# Nanobody mutations at the interface with a DUF4440 domain-containing protein

The target is a DUF4440 domain-containing protein from Verrucomicrobiota.

Target sequence: MFGKQLFKDKYNKMTGYTQPTLWCNELNAGNLEPLLECYSNDAILFATFKAEPITTPQGIRDYFTAFLAREEAGVKFDESTTIQHDISENVYSCNGLYEFFYCENEELIRHAARFTFIVEVDHKHLIRHHHSSIIPT

Starting nanobody, numbered sequentially rather than by an antibody scheme: EVQLVESGGGVVQPGGSLRLSCVASRIASIYSAKAWYRQTPGNQRDWLATILFNGVAGYADSVKGRFTVSRDNAKNTVYLQMNSLRPEDTALYYCRDRAYNYWGQGTLVTVSS

Predicted complex (target, then binder):
Amino acid sequence: MFGKQLFKDKYNKMTGYTQPTLWCNELNAGNLEPLLECYSNDAILFATFKAEPITTPQGIRDYFTAFLAREEAGVKFDESTTIQHDISENVYSCNGLYEFFYCENEELIRHAARFTFIVEVDHKHLIRHHHSSIIPT
Amino acid sequence: EVQLVESGGGVVQPGGSLRLSCVASRIASIYSAKAWYRQTPGNQRDWLATILFNGVAGYADSVKGRFTVSRDNAKNTVYLQMNSLRPEDTALYYCRDRAYNYWGQGTLVTVSS
């Protein structure tokens, strides 16, 4: 695939992963507006800490506003588990494990979770679908 | 890089009020969450509040109802309004920028009779 090979080479040389790398950086900086801009207007979010899917931009905003207002809230990706799957020339998924964390009553709280991002390729790399679930115990 | 300058500390009697300011010198940090911490002698830094770009804030239980964090995005400035001050609020107060994990120099608040 000539076009796919050129895109892959260019992408790998510049950033590694466009998503979820951008999403991760914005979340860990507490950059609410840039984080929300990672999502398409029609994105679906199955959030780690909410049972029901979130299907509106305002719902996604409310979810991350609450999370980011916590003490030291962030995420750590296990990059050794991250797998990109090219679905088409314009769509890829990123899959793997990460851990959400925040402090509560001076204690670091960690929540290990599994993620899938479905991303539309163009110069924006918008997230159309994000699933995050707690790892079974 | 990002520089944070806290100000507004001073000496105040119990029950008094102070407003602290934190001015960020770099426009690139305007979207980042900012947080206030304090440190008393012999103790670790305690988180007080976090404020997001849209003005939504979270507070430690120890200061809820007495302290209010706010921001003026046009001035790239964050404030901590401290009311009903107590001697145990005596501390060095720090501002932090989440994007760069940078601490300011701190501003001293002394509450004494």

Every structure and binding effect described here is predicted by computation, not measured.

## The CDR2 and CDR3 contacts

The first trial takes the starting design as its template, the best design so far, and makes Leu52Phe in CDR2, where the leucine rests against target Thr65 and Leu68. The model expects binding to fall sharply, and the mutation is dropped. No reliable bound structure emerges, perhaps because a rigid ring cannot fit the space that leucine fills.

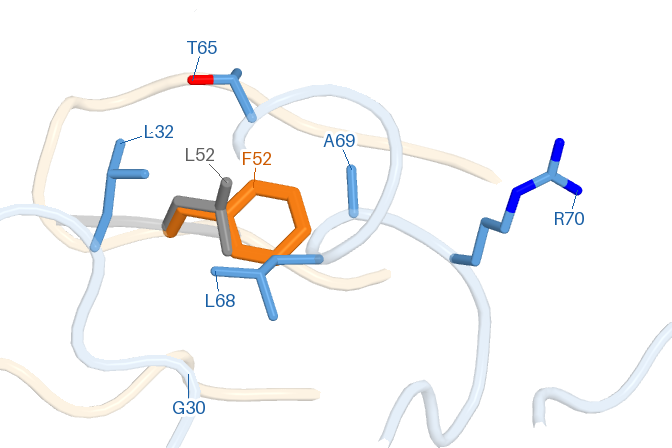
Leu52Phe overlaid on the template's pose near target Thr65, Leu68 and Ala69, with the old side chain gray, the new one orange and target residues blue. Throughout, dashed lines are the polar contacts of just the one model drawn; only those that persist from model to model count as bonds in the text.

Arg98His alters a CDR3 arginine that hydrogen-bonds to the backbone of target Asn28 and Ala73 and lies against Ala29 and Glu72. For this variant, predicted affinity falls relative to the template, which is retained. Its placement on the target is uncertain. Histidine is shorter and mostly uncharged, so it probably cannot reach the same backbone groups.

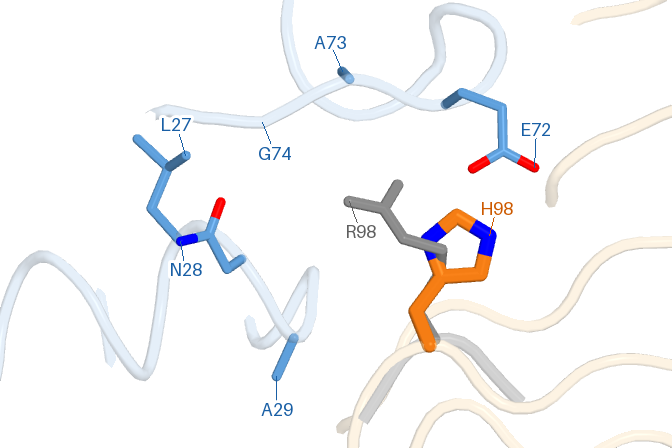
Arg98His with target Asn28, Ala29, Glu72 and Ala73.

Gly58Ala adds a methyl group to a CDR2 residue that only grazes target Ala69. According to the prediction, it makes the binder much better at holding the target, and the variant becomes the template. The alanine packs against target Ala69. Binder Arg98 also shifts, giving up its hydrogen bond to the target's Ala73 backbone, forming others to the backbone of Leu68 and Arg70, and leaning on Asn28. The methyl plausibly fills a small gap, though the rearranged arginine may contribute too.

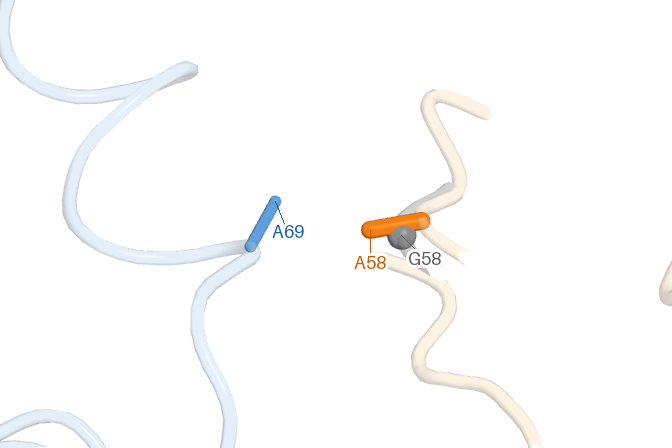
Gly58Ala with target Ala69.

Val56Ser replaces a CDR2 valine that sits against target Thr65. The predicted outcome is a large loss of binding, so valine stays. The serine scarcely reaches the threonine, which suggests that the branched, nonpolar side chain provides packing that a small polar one cannot.

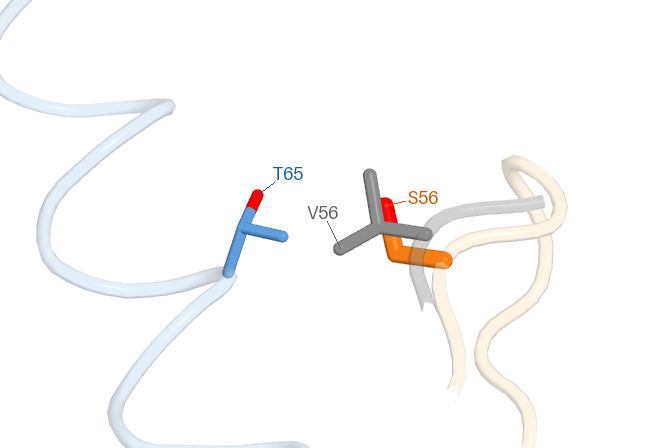
Val56Ser with target Thr65.

## CDR1 and the adjoining CDR2 surface

Ala33Leu enlarges a CDR1 residue that packs on target Gly30 and makes a backbone-to-backbone hydrogen bond with Ala29. The model expects binding to fall steeply, and the template is unchanged. The variant cannot be placed with confidence. With the two main chains so close, a leucine is likely to push them apart.

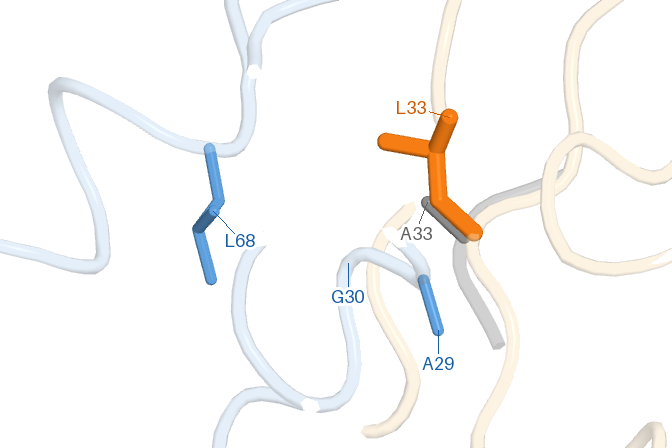
Ala33Leu overlaid on the template's pose near target Ala29, Gly30 and Leu68.

Leu52Thr returns to the CDR2 leucine, which in this template touches target Thr65, Leu68 and Ala69. Predicted affinity for the target drops far below that of the template, and leucine is kept. No dependable pose is found. Threonine is shorter and more polar, and probably leaves this patch poorly covered. Together with the phenylalanine result, this points to a site that needs a particular size and shape.

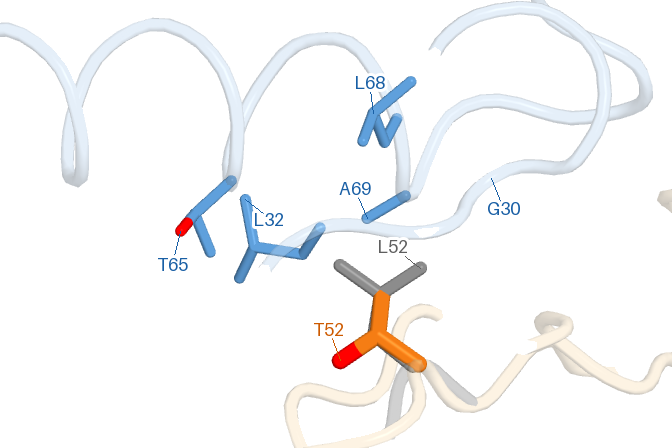
Leu52Thr overlaid on the template's pose near target Thr65, Leu68 and Ala69.

Thr50Phe changes another CDR2 residue in contact with target Ala69. According to the prediction, the mutation leaves the binder far worse at holding the target, and it is set aside. The bound arrangement is unresolved, but a phenyl ring may simply be too large where threonine already meets the target.

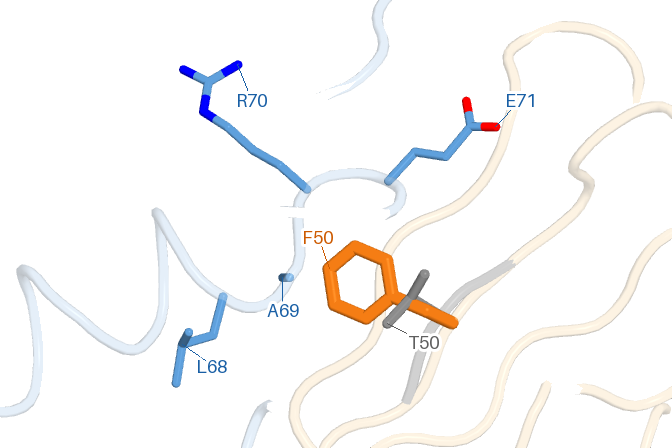
Thr50Phe overlaid on the template's pose near target Leu68, Ala69, Arg70 and Glu71.

Lys34Arg exchanges one basic residue for another at a CDR1 position with no persistent target contact. The computed outcome is no real change in binding, and the template keeps its lysine. The arginine likewise makes no steady contact, which may explain the neutral result, although binder Tyr31 picks up some packing against target Glu33.

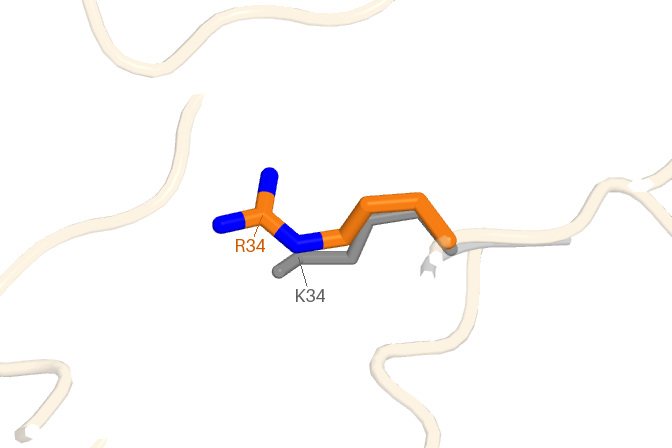
Lys34Arg, with no target residue near enough to be drawn.

Ala33Tyr puts an aromatic ring on the binder residue that meets target Ala29 and Gly30. The model expects a large fall in binding, so alanine remains. As with leucine, no credible complex is obtained, consistent with a lack of room beside the target's backbone.

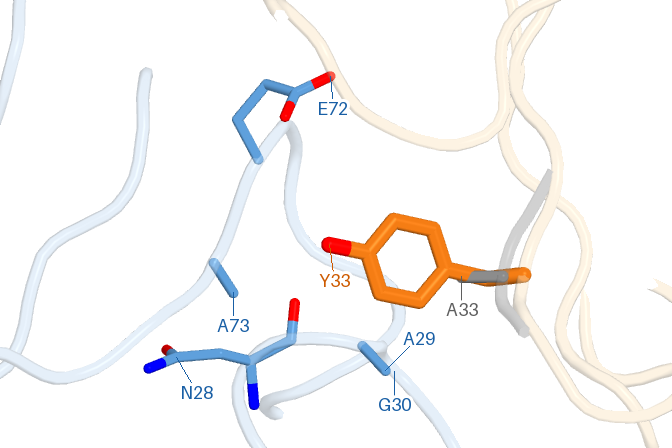
Ala33Tyr overlaid on the template's pose near target Asn28, Ala29, Gly30 and Glu72.

Asn54His replaces a CDR2 asparagine that lies against target Leu32. For this variant, modelled affinity falls steeply, and the template stands. The model settles on no clear pose. The bulkier ring may crowd the target, but the asparagine's packing alone does not explain so large an effect.

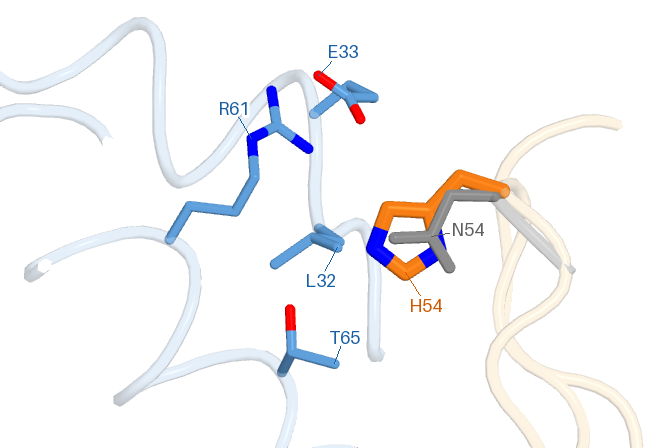
Asn54His overlaid on the template's pose near target Leu32, Glu33, Arg61 and Thr65.

Ala33Phe places a ring without a hydroxyl at the same CDR1 contact with target Ala29 and Gly30. The prediction is that the binder becomes much worse at holding the target, and the mutation is discarded. Again there is no trustworthy structure. Leucine, tyrosine and phenylalanine all fare alike here, so bulk is the likely common cause.

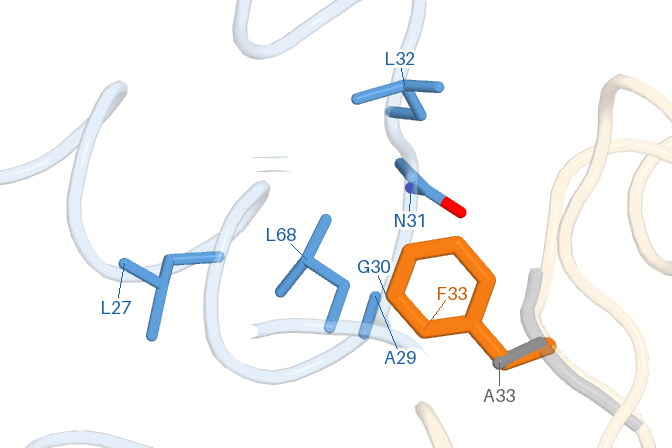
Ala33Phe overlaid on the template's pose near target Ala29, Gly30, Asn31 and Leu68.

## The binder around target Asn31 to Pro34

Tyr31Ser removes a CDR1 ring that rests on target Asn31 and Pro34. The predicted outcome is essentially unchanged binding, and the mutation is not carried forward. The serine hydrogen-bonds to target Asn31, while binder Phe53 loses its contact with target Glu33. The new bond may roughly offset the lost packing.

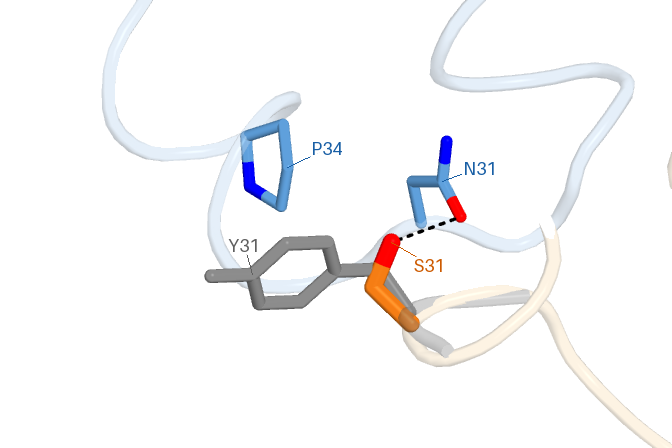
Tyr31Ser with target Asn31 and Pro34.

Phe53Asp puts an acidic side chain in place of the CDR2 ring that packs on target Glu33. The model expects binding to rise, and this variant becomes the template. The aspartate hydrogen-bonds to the backbone of target Leu32 and Glu33 and packs against both. A short carboxylate is a good partner for exposed backbone amides, and these bonds appear to outweigh any repulsion from the nearby Glu33 side chain.

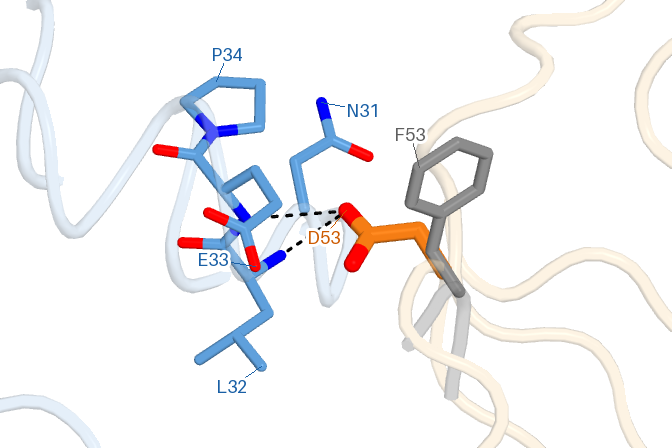
Phe53Asp with target Asn31, Leu32, Glu33 and Pro34.

Lys34Arg is next made on the template containing Asp53, where the binder's lysine still has no lasting contact with the target. Predicted affinity falls sharply, and lysine is retained. The arginine forms no stable contact either, but binder Tyr37 loses a hydrogen bond to target Glu71. This hardly accounts for the size of the loss. The contrast with the earlier trial suggests that a mutation's effect can depend on the rest of the binder.

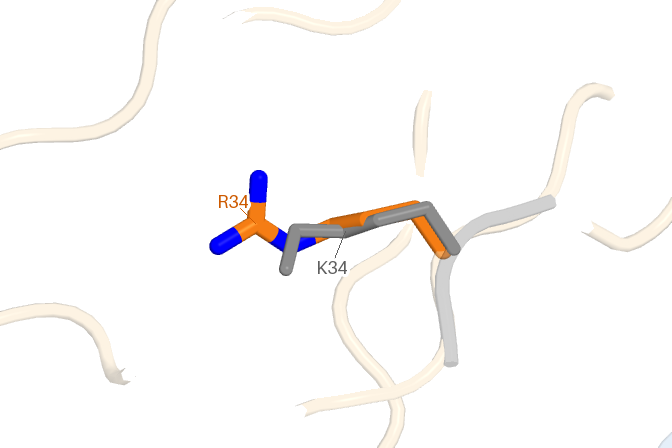
Lys34Arg, with no target residue within drawing range.

Tyr31Thr again replaces the CDR1 tyrosine lying on target Asn31 and Pro34. According to the prediction, it makes the binder better at holding the target, and the variant is adopted as the template. Threonine hydrogen-bonds to target Asn31, as serine did, so that bond alone does not explain the gain. Its branched side chain may hold the hydroxyl more firmly, but serine was tried before Asp53 was present, and the two effects cannot be separated.

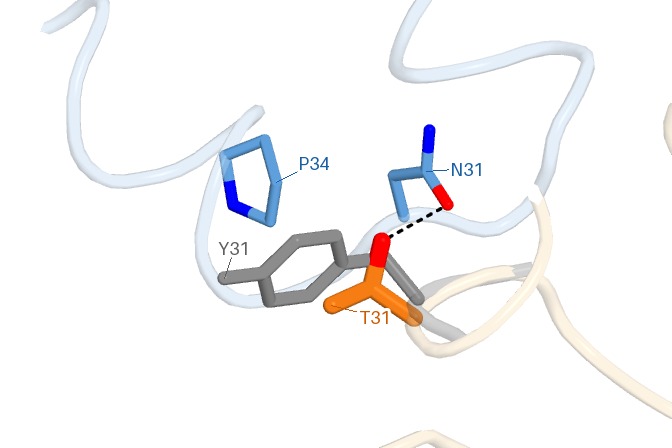
Tyr31Thr with target Asn31 and Pro34.

## The binder around target Ala29

Arg98Asp reverses the charge of the CDR3 residue that packs on target Ala29 and Glu72 and hydrogen-bonds to the backbone of Leu68 and Arg70. The computed outcome is a large loss of binding, and arginine stays. No convincing pose is found. Like histidine, aspartate probably lacks the reach. It also cannot donate hydrogen bonds to backbone carbonyls and would bring negative charge near target Glu72, which may explain its heavier penalty.

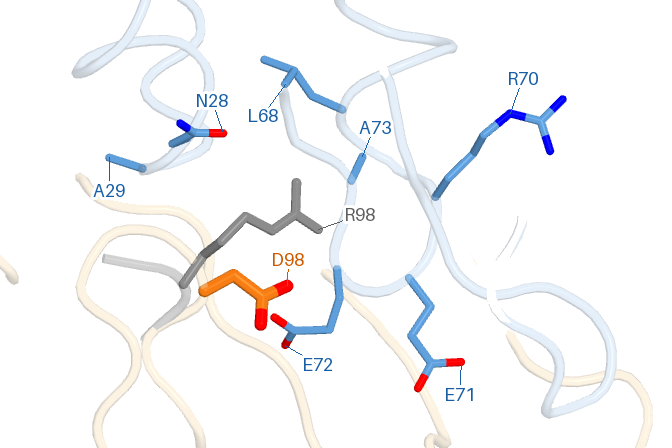
Arg98Asp overlaid on the template's pose near target Ala29, Leu68, Arg70 and Glu72.

Ala99Glu lengthens a CDR3 residue that sits against target Ala29. The model expects binding to fall markedly, so the template is kept. The variant has no well-defined position on the target. A long, charged side chain is probably a poor match for this small nonpolar contact.

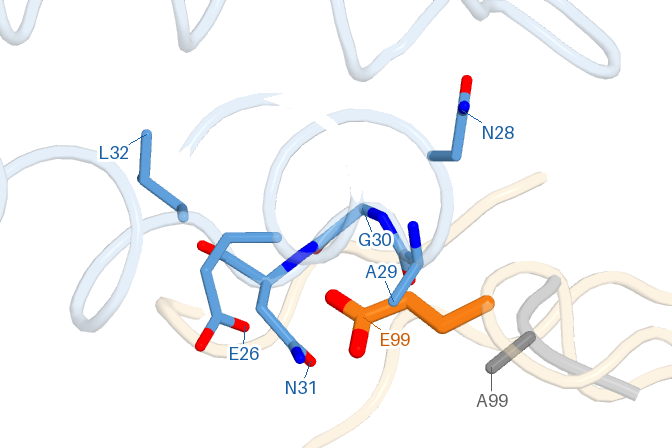
Ala99Glu overlaid on the template's pose near target Glu26, Asn28 and Ala29.

Ser32Pro alters a CDR1 residue that touches target Ala29 and hydrogen-bonds through its own backbone to target Asn31. Predicted affinity falls far below the template's, and serine is retained. The model offers no reliable complex. Proline lacks an amide hydrogen and restricts the main chain, so it could disrupt the backbone bonding of both this residue and the neighbouring Ala33.

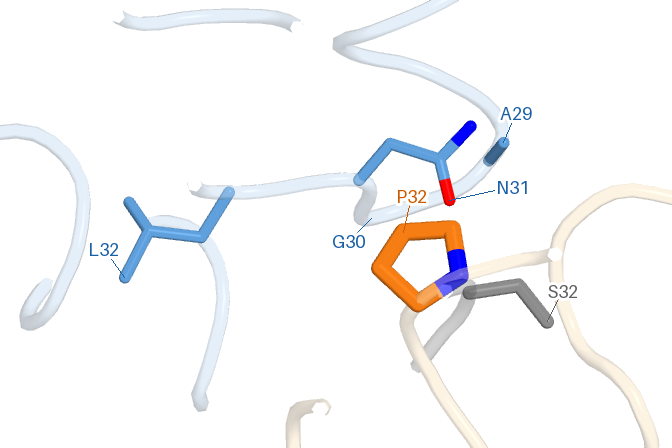
Ser32Pro overlaid on the template's pose near target Ala29, Gly30 and Asn31.

## What the target asks of a binder

The best design carries Gly58Ala, Phe53Asp and Tyr31Thr. It is predicted to bind far better than the starting nanobody, and its interface is modelled with confidence.

Final sequence: EVQLVESGGGVVQPGGSLRLSCVASRIASITSAKAWYRQTPGNQRDWLATILDNGVAAYADSVKGRFTVSRDNAKNTVYLQMNSLRPEDTALYYCRDRAYNYWGQGTLVTVSS

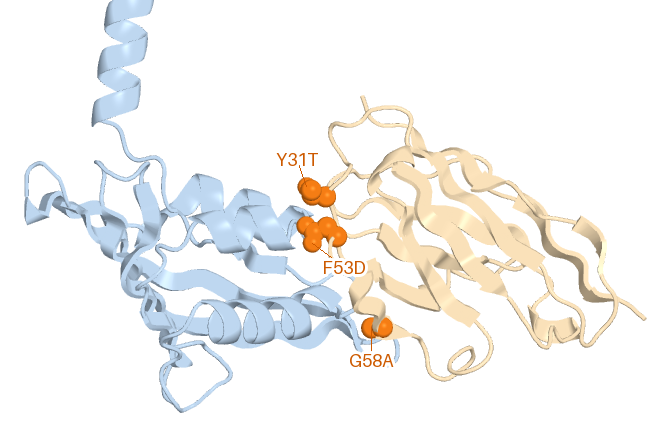
The whole final complex, with the target pale blue, the binder pale orange and the side chains that differ from the start as orange spheres.

Along the target's Ala29 to Glu33 stretch, the predictions favor small residues and close hydrogen bonding. In the binder, this means threonine at 31, serine at 32 and alanine at 33, with aspartate at 53 engaging the target backbone. Asn54 is preferred to histidine beside target Leu32, and Ala99 to glutamate against target Ala29.

On the helical patch of target Thr65, Leu68 and Ala69, they favor closely fitted, mostly nonpolar side chains: binder Thr50, Leu52, Val56 and Ala58. They also favor the long, positive Arg98, which reaches the backbone of target Leu68 and Arg70. Beside it, the modelled salt bridge from binder Arg96 to target Glu72 and the contacts of framework Tyr37 and Trp47 with the Glu71–Glu72 pair complete the interface, though no trial tests them.

The predictions argue against bulk at binder positions 33 and 50, proline at 32, and shorter side chains at 56 and 98. They also disfavor both a ring and a smaller polar residue at 52. Even away from direct contact they counsel care, since arginine at 34 is neutral on one template and costly on another.